Reading the interface of a minibinder with a TNase-like protein

The starting design is a 66-residue minibinder that lays its first strand alongside a strand of its target, a TNase-like domain-containing protein from an unclassified Leptolyngbya. All structures here, and all effects on binding, are predicted by computation rather than measured.

Target sequence: MRLCGIDAPALGQPIGNDAREKLRSLIYAAGNQVILVPSERDQNGQLLAEVFVTAGKGTEEEKLLNYEMVQAGMARHYKEYSDRCPNGGEILAEAEQEAKAKHLGLWTKR

Starting binder sequence: QLSDRPLTVIVRPPDRPPRTFVLGPDSVTDDDGNTRPAPEPDEDDADEIYAVVLDENGNPVVYEFQ

In silico complex, binder last:
């Protein structure tokens, strides 16, 4: 399965461990609960999906994990599949621009 | 290795009712109480921090890679 619309750094990259810790933190804050919204499979048979977490315990507010990763600078927007899921397009492009402007994660100049 | 705690996965397909699964280290338990072995992650998922795969029955399995 791939997170639809994002390109996360591989382990062994400088940011890869930070990306894993961010993902783990989001899931832990949601009480180890995720909401998986499958879209389609790519031509290699990999499922493309959006993953949501709650904003906090007992709330209807949901955060798109795909978006949170990009907004934190822990992943890039992957435009090639941006039309394969509901939130793979402009929302992720804007999150990437925000992370760049704030020099977060992958976008750290120093 | 998978998370050291059970992970709850709510699968919300666009054209079907939601289903809830509890993922342990080696098994998946559905919301009917049926437990089965977790499938292995796809080799292409090995470079991702977390991989979520669907098995042949459409049930999710989440893996955390070291």
């Amino acid at each position: 399965m791939r997170l639809c619309g994002i390109d996360a750094p591989a382990l062994g990259q400088p940011i890869g461990n930070d990306a894993r810790e961010k993902l783990r933190s989001l899931i832990y804050a949601a009480g180890n609960q995720v909401i998986l919204v499958p879209s389609e499979r790519d031509q290699n048979g990999q499922l493309l999906a959006e993953v949501f977490v709650t904003a906090g315990k007992g709330t209807e507010e949901e955060k798109l994990l795909n978006y949170e990763m990009v907004q934190a600078g822990m992943a890039r927007h992957y435009k090639e599949y941006s039309d394969r899921c509901p939130n793979g397009g402009e929302i992720l492009a804007e999150a990437e621009q925000e992370a760049k402007a704030k020099h977060l994660g992958l976008w750290t100049k120093r | 290795q998978l998370s050291d705690r059970p992970l709850t996965v709510i699968v919300r397909p666009p054209d079907r009712p939601p289903r809830t699964f509890v993922l342990g280290p080696d098994s998946v338990t559905d919301d009917d109480g049926n437990t089965r072995p977790a499938p292995e992650p796809d080799e292409d998922d090995a470079d991702e921090i977390y991989a979520v795969v669907l098995d042949e029955n459409g049930n999710p399995v989440v893996y955390e890679f070291q």

Backbone hydrogen bonds hold the two strands together: binder T8 pairs with target N32 and V34, binder I10 with V34 and L36, and binder R12 with L36. Side chains fill in around them. The binder's L7, V9 and V11 rest on the target's N32, V34 and P38, respectively. Binder I10 covers target Q33 and I35, while binder R12 lies against I35 and forms a salt bridge with target E62. Two binder loop residues reach a target helix, R5 hydrogen bonding to Y28 and I49 leaning on R20 and L23.

Each step makes one or more swaps in the binder and is compared with the reference, the best design up to that point.

Step 1. F65→L is predicted to be tolerated, ranking about level with the starting design. In the binder's C-terminal strand, F65 has no stable contact, whereas the smaller, more flexible leucine settles against target M1 and L23. Binder Y63 gains a hydrogen bond to target R41, and binder I49 trades target R20 for I27. These new contacts bring no clear advantage, and the reference is unchanged.

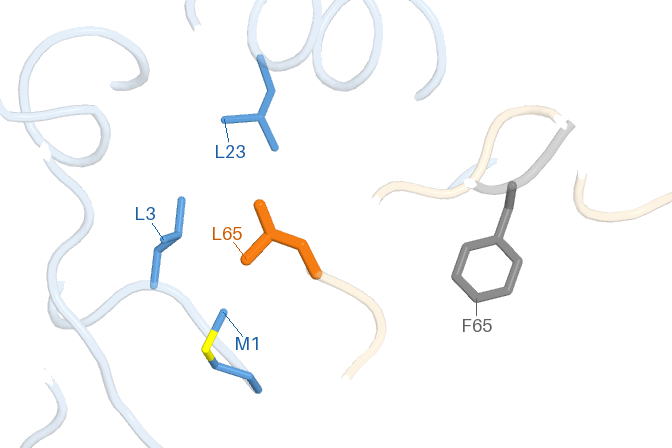
F65→L near target M1, L3 and L23, with the old binder overlaid on the new pose, the old side chain in gray, the new in orange and target residues in blue. Dashes in these pictures mark polar contacts in a single prediction; the text follows the consensus of the predictions, so the two can differ.

Step 2. With D45→K + E48→Q + P60→D + E64→Q, the modelled interface is about as good as before. Binder loop positions 45 and 48 and strand position 60 make no lasting contact in either form. Position 64 goes from grazing target R20 to pairing with the backbone of target M1. Binder Y63 reaches target R41 and L47, while binder I49 leaves R20. Three of the swaps lie clear of the target, which may explain why so much change in charge matters so little. None is kept.

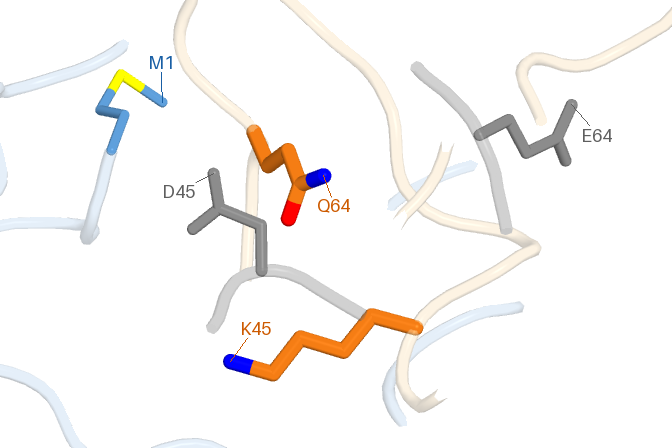
E64→Q and D45→K with target M1, the old binder superimposed on the new pose.

Step 3. I10→T is computed to be neutral. Threonine gives up the isoleucine's packing against target Q33 and I35 but preserves the backbone hydrogen bonds to V34 and L36. Both side chains branch at the beta carbon and suit a strand, so the pairing seems to matter more here than hydrophobic cover. The starting design remains the reference.

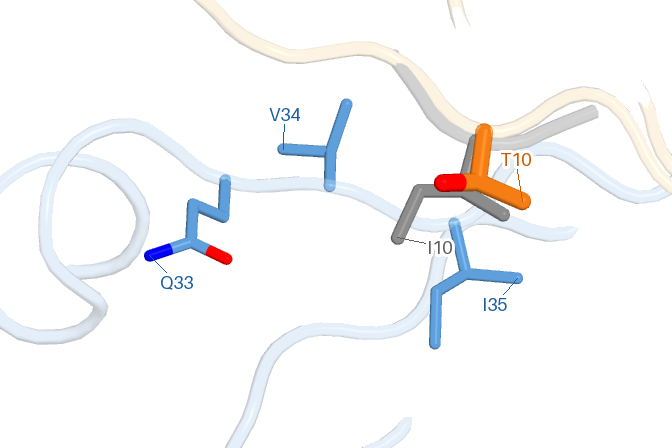
I10→T beside target Q33, V34 and I35.

Step 4. I10→T + D15→N + G58→D + F65→L ranks higher and becomes the reference. Position 10 again retains only its backbone pairing, and positions 15 and 58 stay clear of the target. Binder L65 now nestles against target M1 and L3, and its backbone hydrogen bonds to target R20. Binder E64 pairs with the backbone of M1, and binder L7 and R12 add packing on target V34 and V37, respectively. A better seated C-terminal strand is a plausible explanation. However, the swaps at 10 and 65 are each neutral alone and the other two are not isolated, so the credit belongs to the set.

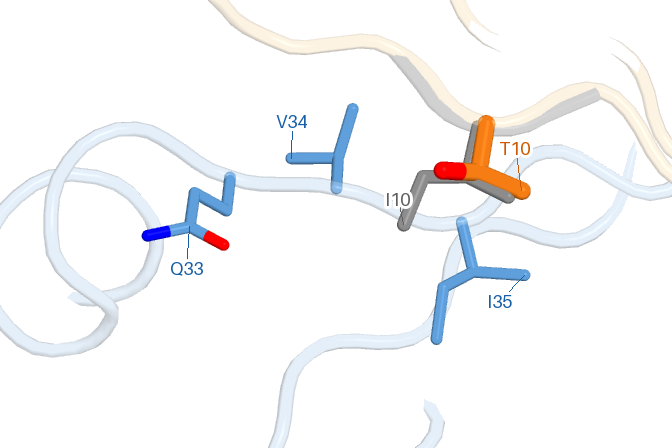
I10→T, one of this step's swaps, with target Q33, V34 and I35.

Step 5. E48→D is computed to be unfavorable. The glutamate in this binder loop only brushes target R24, while the shorter aspartate forms a salt bridge with target R20. Binder V9 also gains contact with target L36, but the backbone of binder L65 loses its hydrogen bond to R20. The salt bridge may compete for that arginine, and an exposed ion pair often adds little because both charges must shed water. The reference keeps E48.

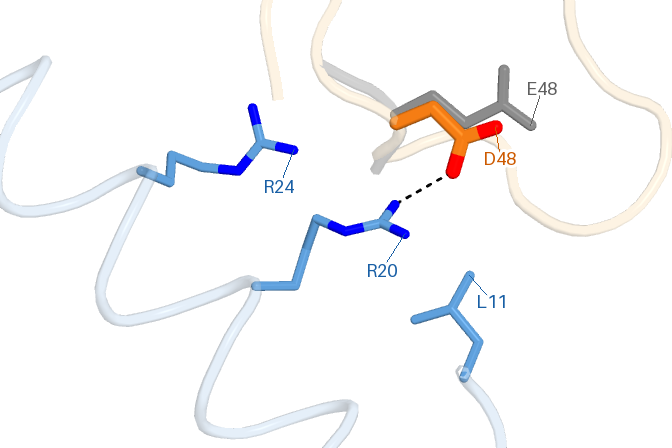
E48→D among target L11, R20 and R24.

Step 6. V11→I is predicted to bind more weakly and is dropped. Either side chain rests on target P38, so the extra carbon finds no new partner. The differences lie elsewhere: binder V53 picks up target M1, but binder Q66 stops packing against M1 and R2, and binder L65 loses its backbone bond to target R20. Added bulk in the first strand may unsettle the C-terminal one, although the local contacts do not show how.

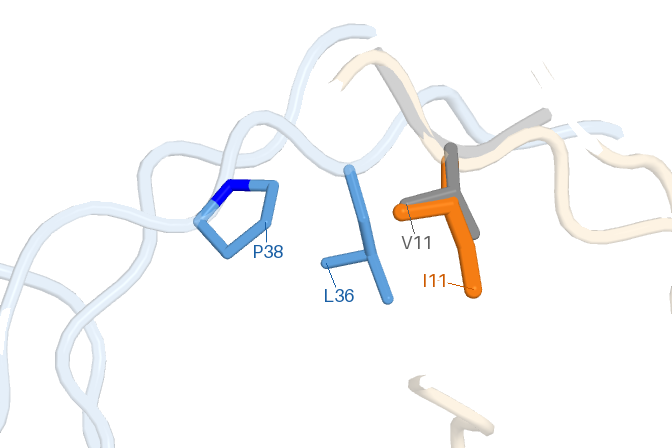
V11→I next to target L36 and P38.

Step 7. On making V9→Y, the modelled interface deteriorates. Valine, in the middle of the paired strand, packs against target V34. Tyrosine reaches both V34 and L36, but binder L7 loses its own contact with V34. The ring probably takes more room than this hydrophobic patch offers, so touching more of the target need not mean fitting it better. V9 stays.

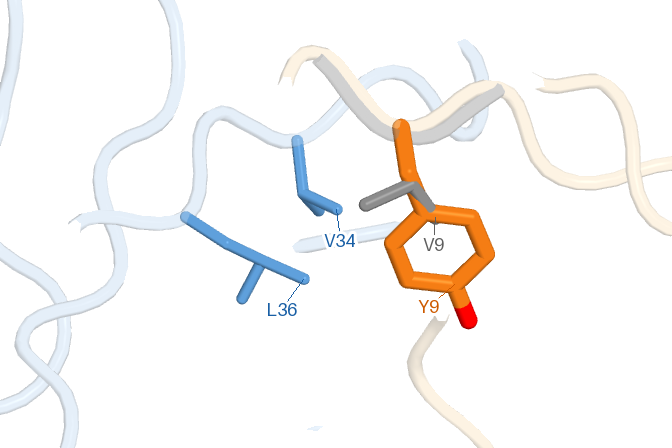
V9→Y against target V34 and L36.

Step 8. P6→T + P13→M + I49→Y + Y63→K ranks lower and is set aside. Binder positions 6 and 13 remain at the fringe, near target N32 and P38. Tyrosine at 49 extends the isoleucine's contacts with target L23 and R24 to R20 and I27, and hydrogen bonds to the R20 backbone. Lysine at 63, however, keeps neither the tyrosine's packing on target M1 nor its hydrogen bond to target R41. Binder E64 and Q66 lose their backbone pairing with M1, and L65 its bond to R20. Loosening of the C-terminal strand is a likely cause, but no single swap can be blamed.

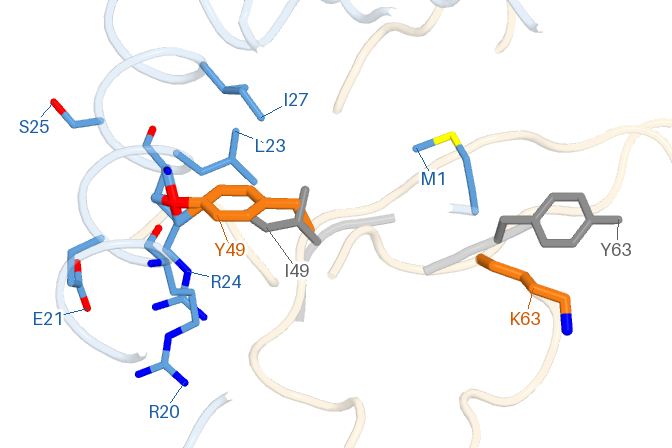
I49→Y and Y63→K with target M1, R20, L23, R24 and I27 and nearby helix residues.

Step 9. E48→R is predicted to be advantageous and is carried into the reference. Where glutamate hardly meets target R24, the arginine residue hydrogen bonds to it through its backbone. Binder D4 also comes to lie against R24 and binder V9 against target L36, while binder Q66 gives up packing on target M1 and R2. Charge matching would have suggested an acid beside the target's arginines, yet aspartate ranks lower and arginine higher. Position 48 may act mainly by influencing how its loop sits on the helix.

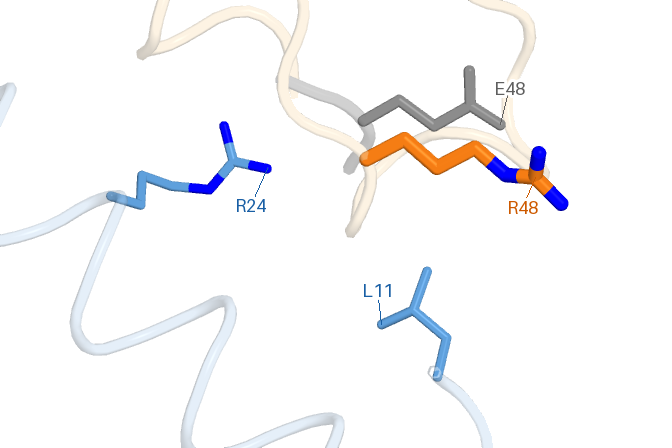
E48→R near target L11 and R24.

Step 10. With V53→A, the modelled interface improves, giving a new reference. Valine, on an inner binder strand, presses against target M1, L36 and L47, whereas alanine only skims L36 and L47. Binder T10 loses packing on target I35, but binder Q66 gains a backbone hydrogen bond with target L3. One reading is that valine acts as a spacer, and trimming it lets the C-terminal strand pair further along the target.

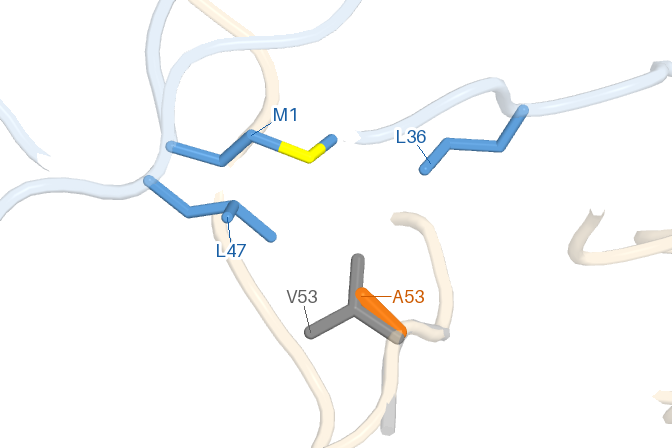
V53→A facing target M1, L36 and L47.

Step 11. V52→A is predicted to be damaging and is not adopted. Both residues make only glancing contact with target L36, and nothing else shifts, so the contacts do not explain the result. Valine favors strands more than alanine does and may support the binder's own fold here.

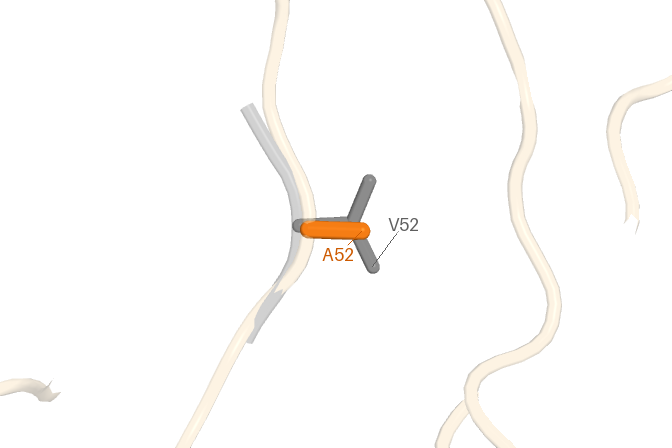
V52→A, with no target residue near enough to be drawn.

Step 12. S3→N + P6→S + V9→M + R12→Y ranks far lower, leaving the reference in place. Binder position 3 loses its backbone hydrogen bond to target N32, and position 6 stays marginal. Methionine at 9 keeps target V34 but loses L36, which binder V11 now touches. Tyrosine at 12 preserves the backbone pairing and the packing on target I35, but lacks the arginine's contact with V37 and salt bridge to E62. Binder Q66 also parts from the backbone of target L3. This step alone cannot tell which loss matters.

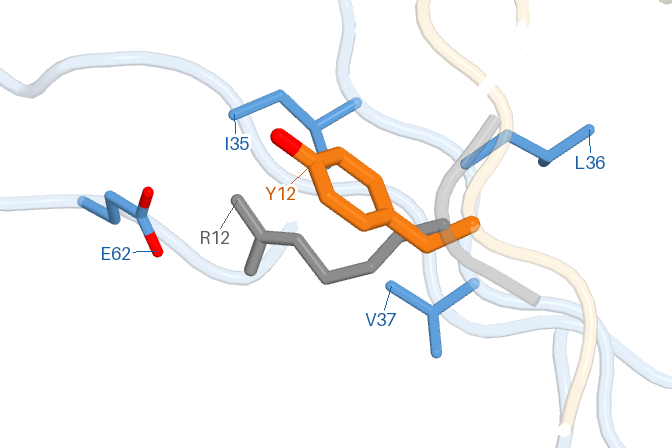
R12→Y with target I35, L36, V37 and E62.

Step 13. R12→Q is predicted to be tolerated, with about the same ranking. Glutamine gives up the packing on target I35 and V37 and the salt bridge to E62, holding only the backbone bond to L36. Binder P6 gains a backbone hydrogen bond to target N32. The salt bridge therefore looks dispensable, and its loss is unlikely by itself to explain step 12. The reference retains R12.

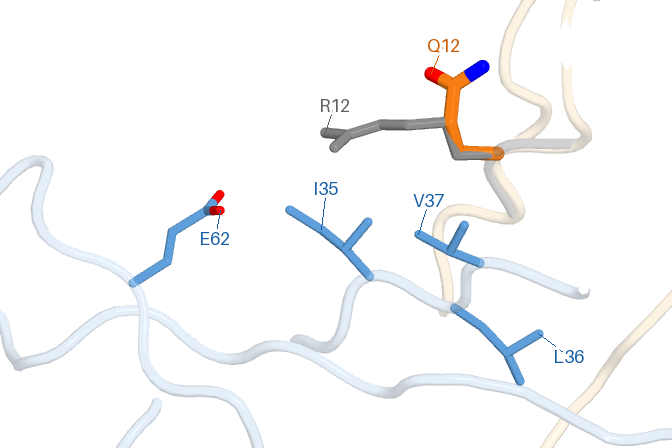
R12→Q with target I35, L36, V37 and E62.

Step 14. V9→M on its own is predicted to bind much more weakly and is discarded. As in step 12, methionine touches target V34 but not L36, and binder Q66 loses its pairing with target L3. New packing by binder A51 on target M1 and by Q66 on target R2 does not compensate. This swap could thus account for the large drop in step 12. With tyrosine also unfavorable, the inference is that position 9 needs a compact, branched side chain.

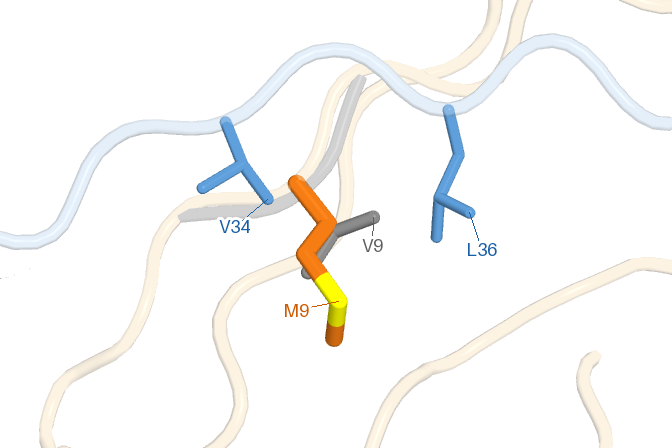
V9→M against target V34 and L36.

Step 15. E40→P + A46→E + R48→G + V52→P is computed to be unfavorable and is not kept. Binder position 40 stays away from the target, and 52 still just grazes target L36. Positions 46 and 48 both lose their backbone hydrogen bonds to target R24, and binder D47 leaves target L11. Binder D45 gains a salt bridge to target R20, another ion pair at that residue in a design that ranks lower. Glycine may loosen the loop and proline may disturb the strand, but their effects cannot be separated.

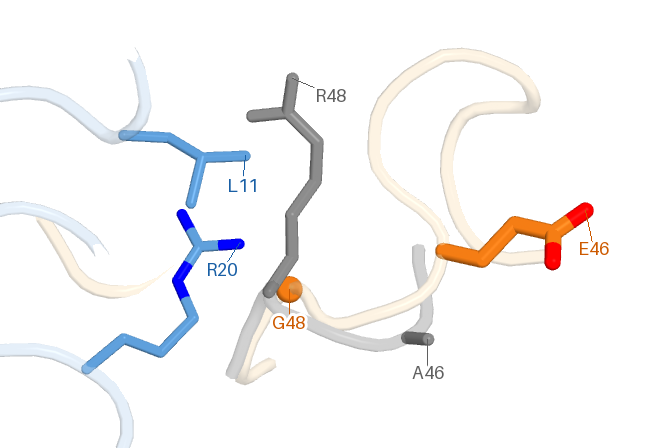
R48→G and A46→E near target L11 and R20.

Step 16. T10→I leaves the modelled interface essentially as good as it was. Isoleucine restores packing on target Q33 and I35, with the same backbone bonds to V34 and L36. This mirrors step 3 and suggests that threonine is not needed for the gains made since. The reference keeps T10.

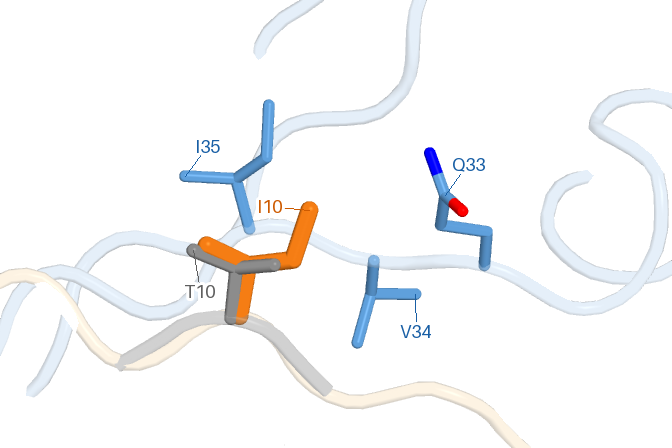
T10→I beside target Q33, V34 and I35.

The best design overall is the reference from step 10, carrying I10→T + D15→N + E48→R + V53→A + G58→D + F65→L. It ranks far higher than the starting design, and its interface is predicted with confidence.

Final binder sequence: QLSDRPLTVTVRPPNRPPRTFVLGPDSVTDDDGNTRPAPEPDEDDADRIYAVALDENDNPVVYELQ

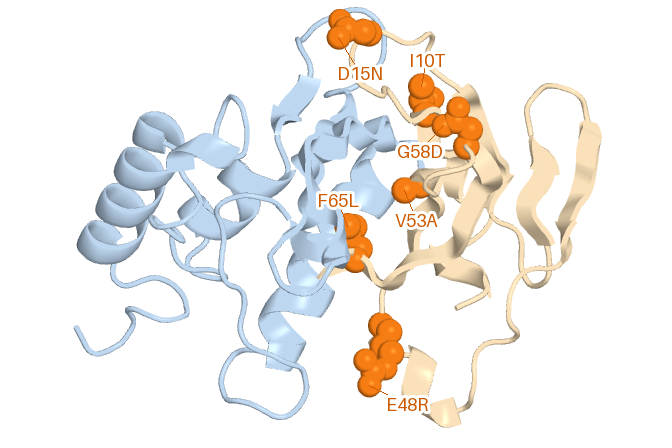
The whole final complex, with the target in pale blue, the binder in pale orange and side chains that differ from the start as orange spheres.

For this target, the predictions favor a binder that pairs backbones in two places: positions 8, 10 and 12 along target N32 to L36, and positions 64 and 66 along target M1 and L3. In the first strand, valine is preferred at 9, against target V34 and L36, and at 11, against P38. Position 10 accepts threonine or isoleucine, and 12 accepts arginine or glutamine. At the second site, the best design sets Y63 against target M1 and R41 and L65 against M1, L3 and L23, though neither is shown to be essential on its own. Nearby, binder position 53 does better as alanine and 52 as valine.

At the target helix, the predictions favor arginine at binder position 48, in a loop that offers its backbone to target R24 and lays I49 across R20, L23 and R24. They argue against larger side chains at 9 and 11, aspartate at 48, and adding salt bridges or bulk at the expense of backbone hydrogen bonds.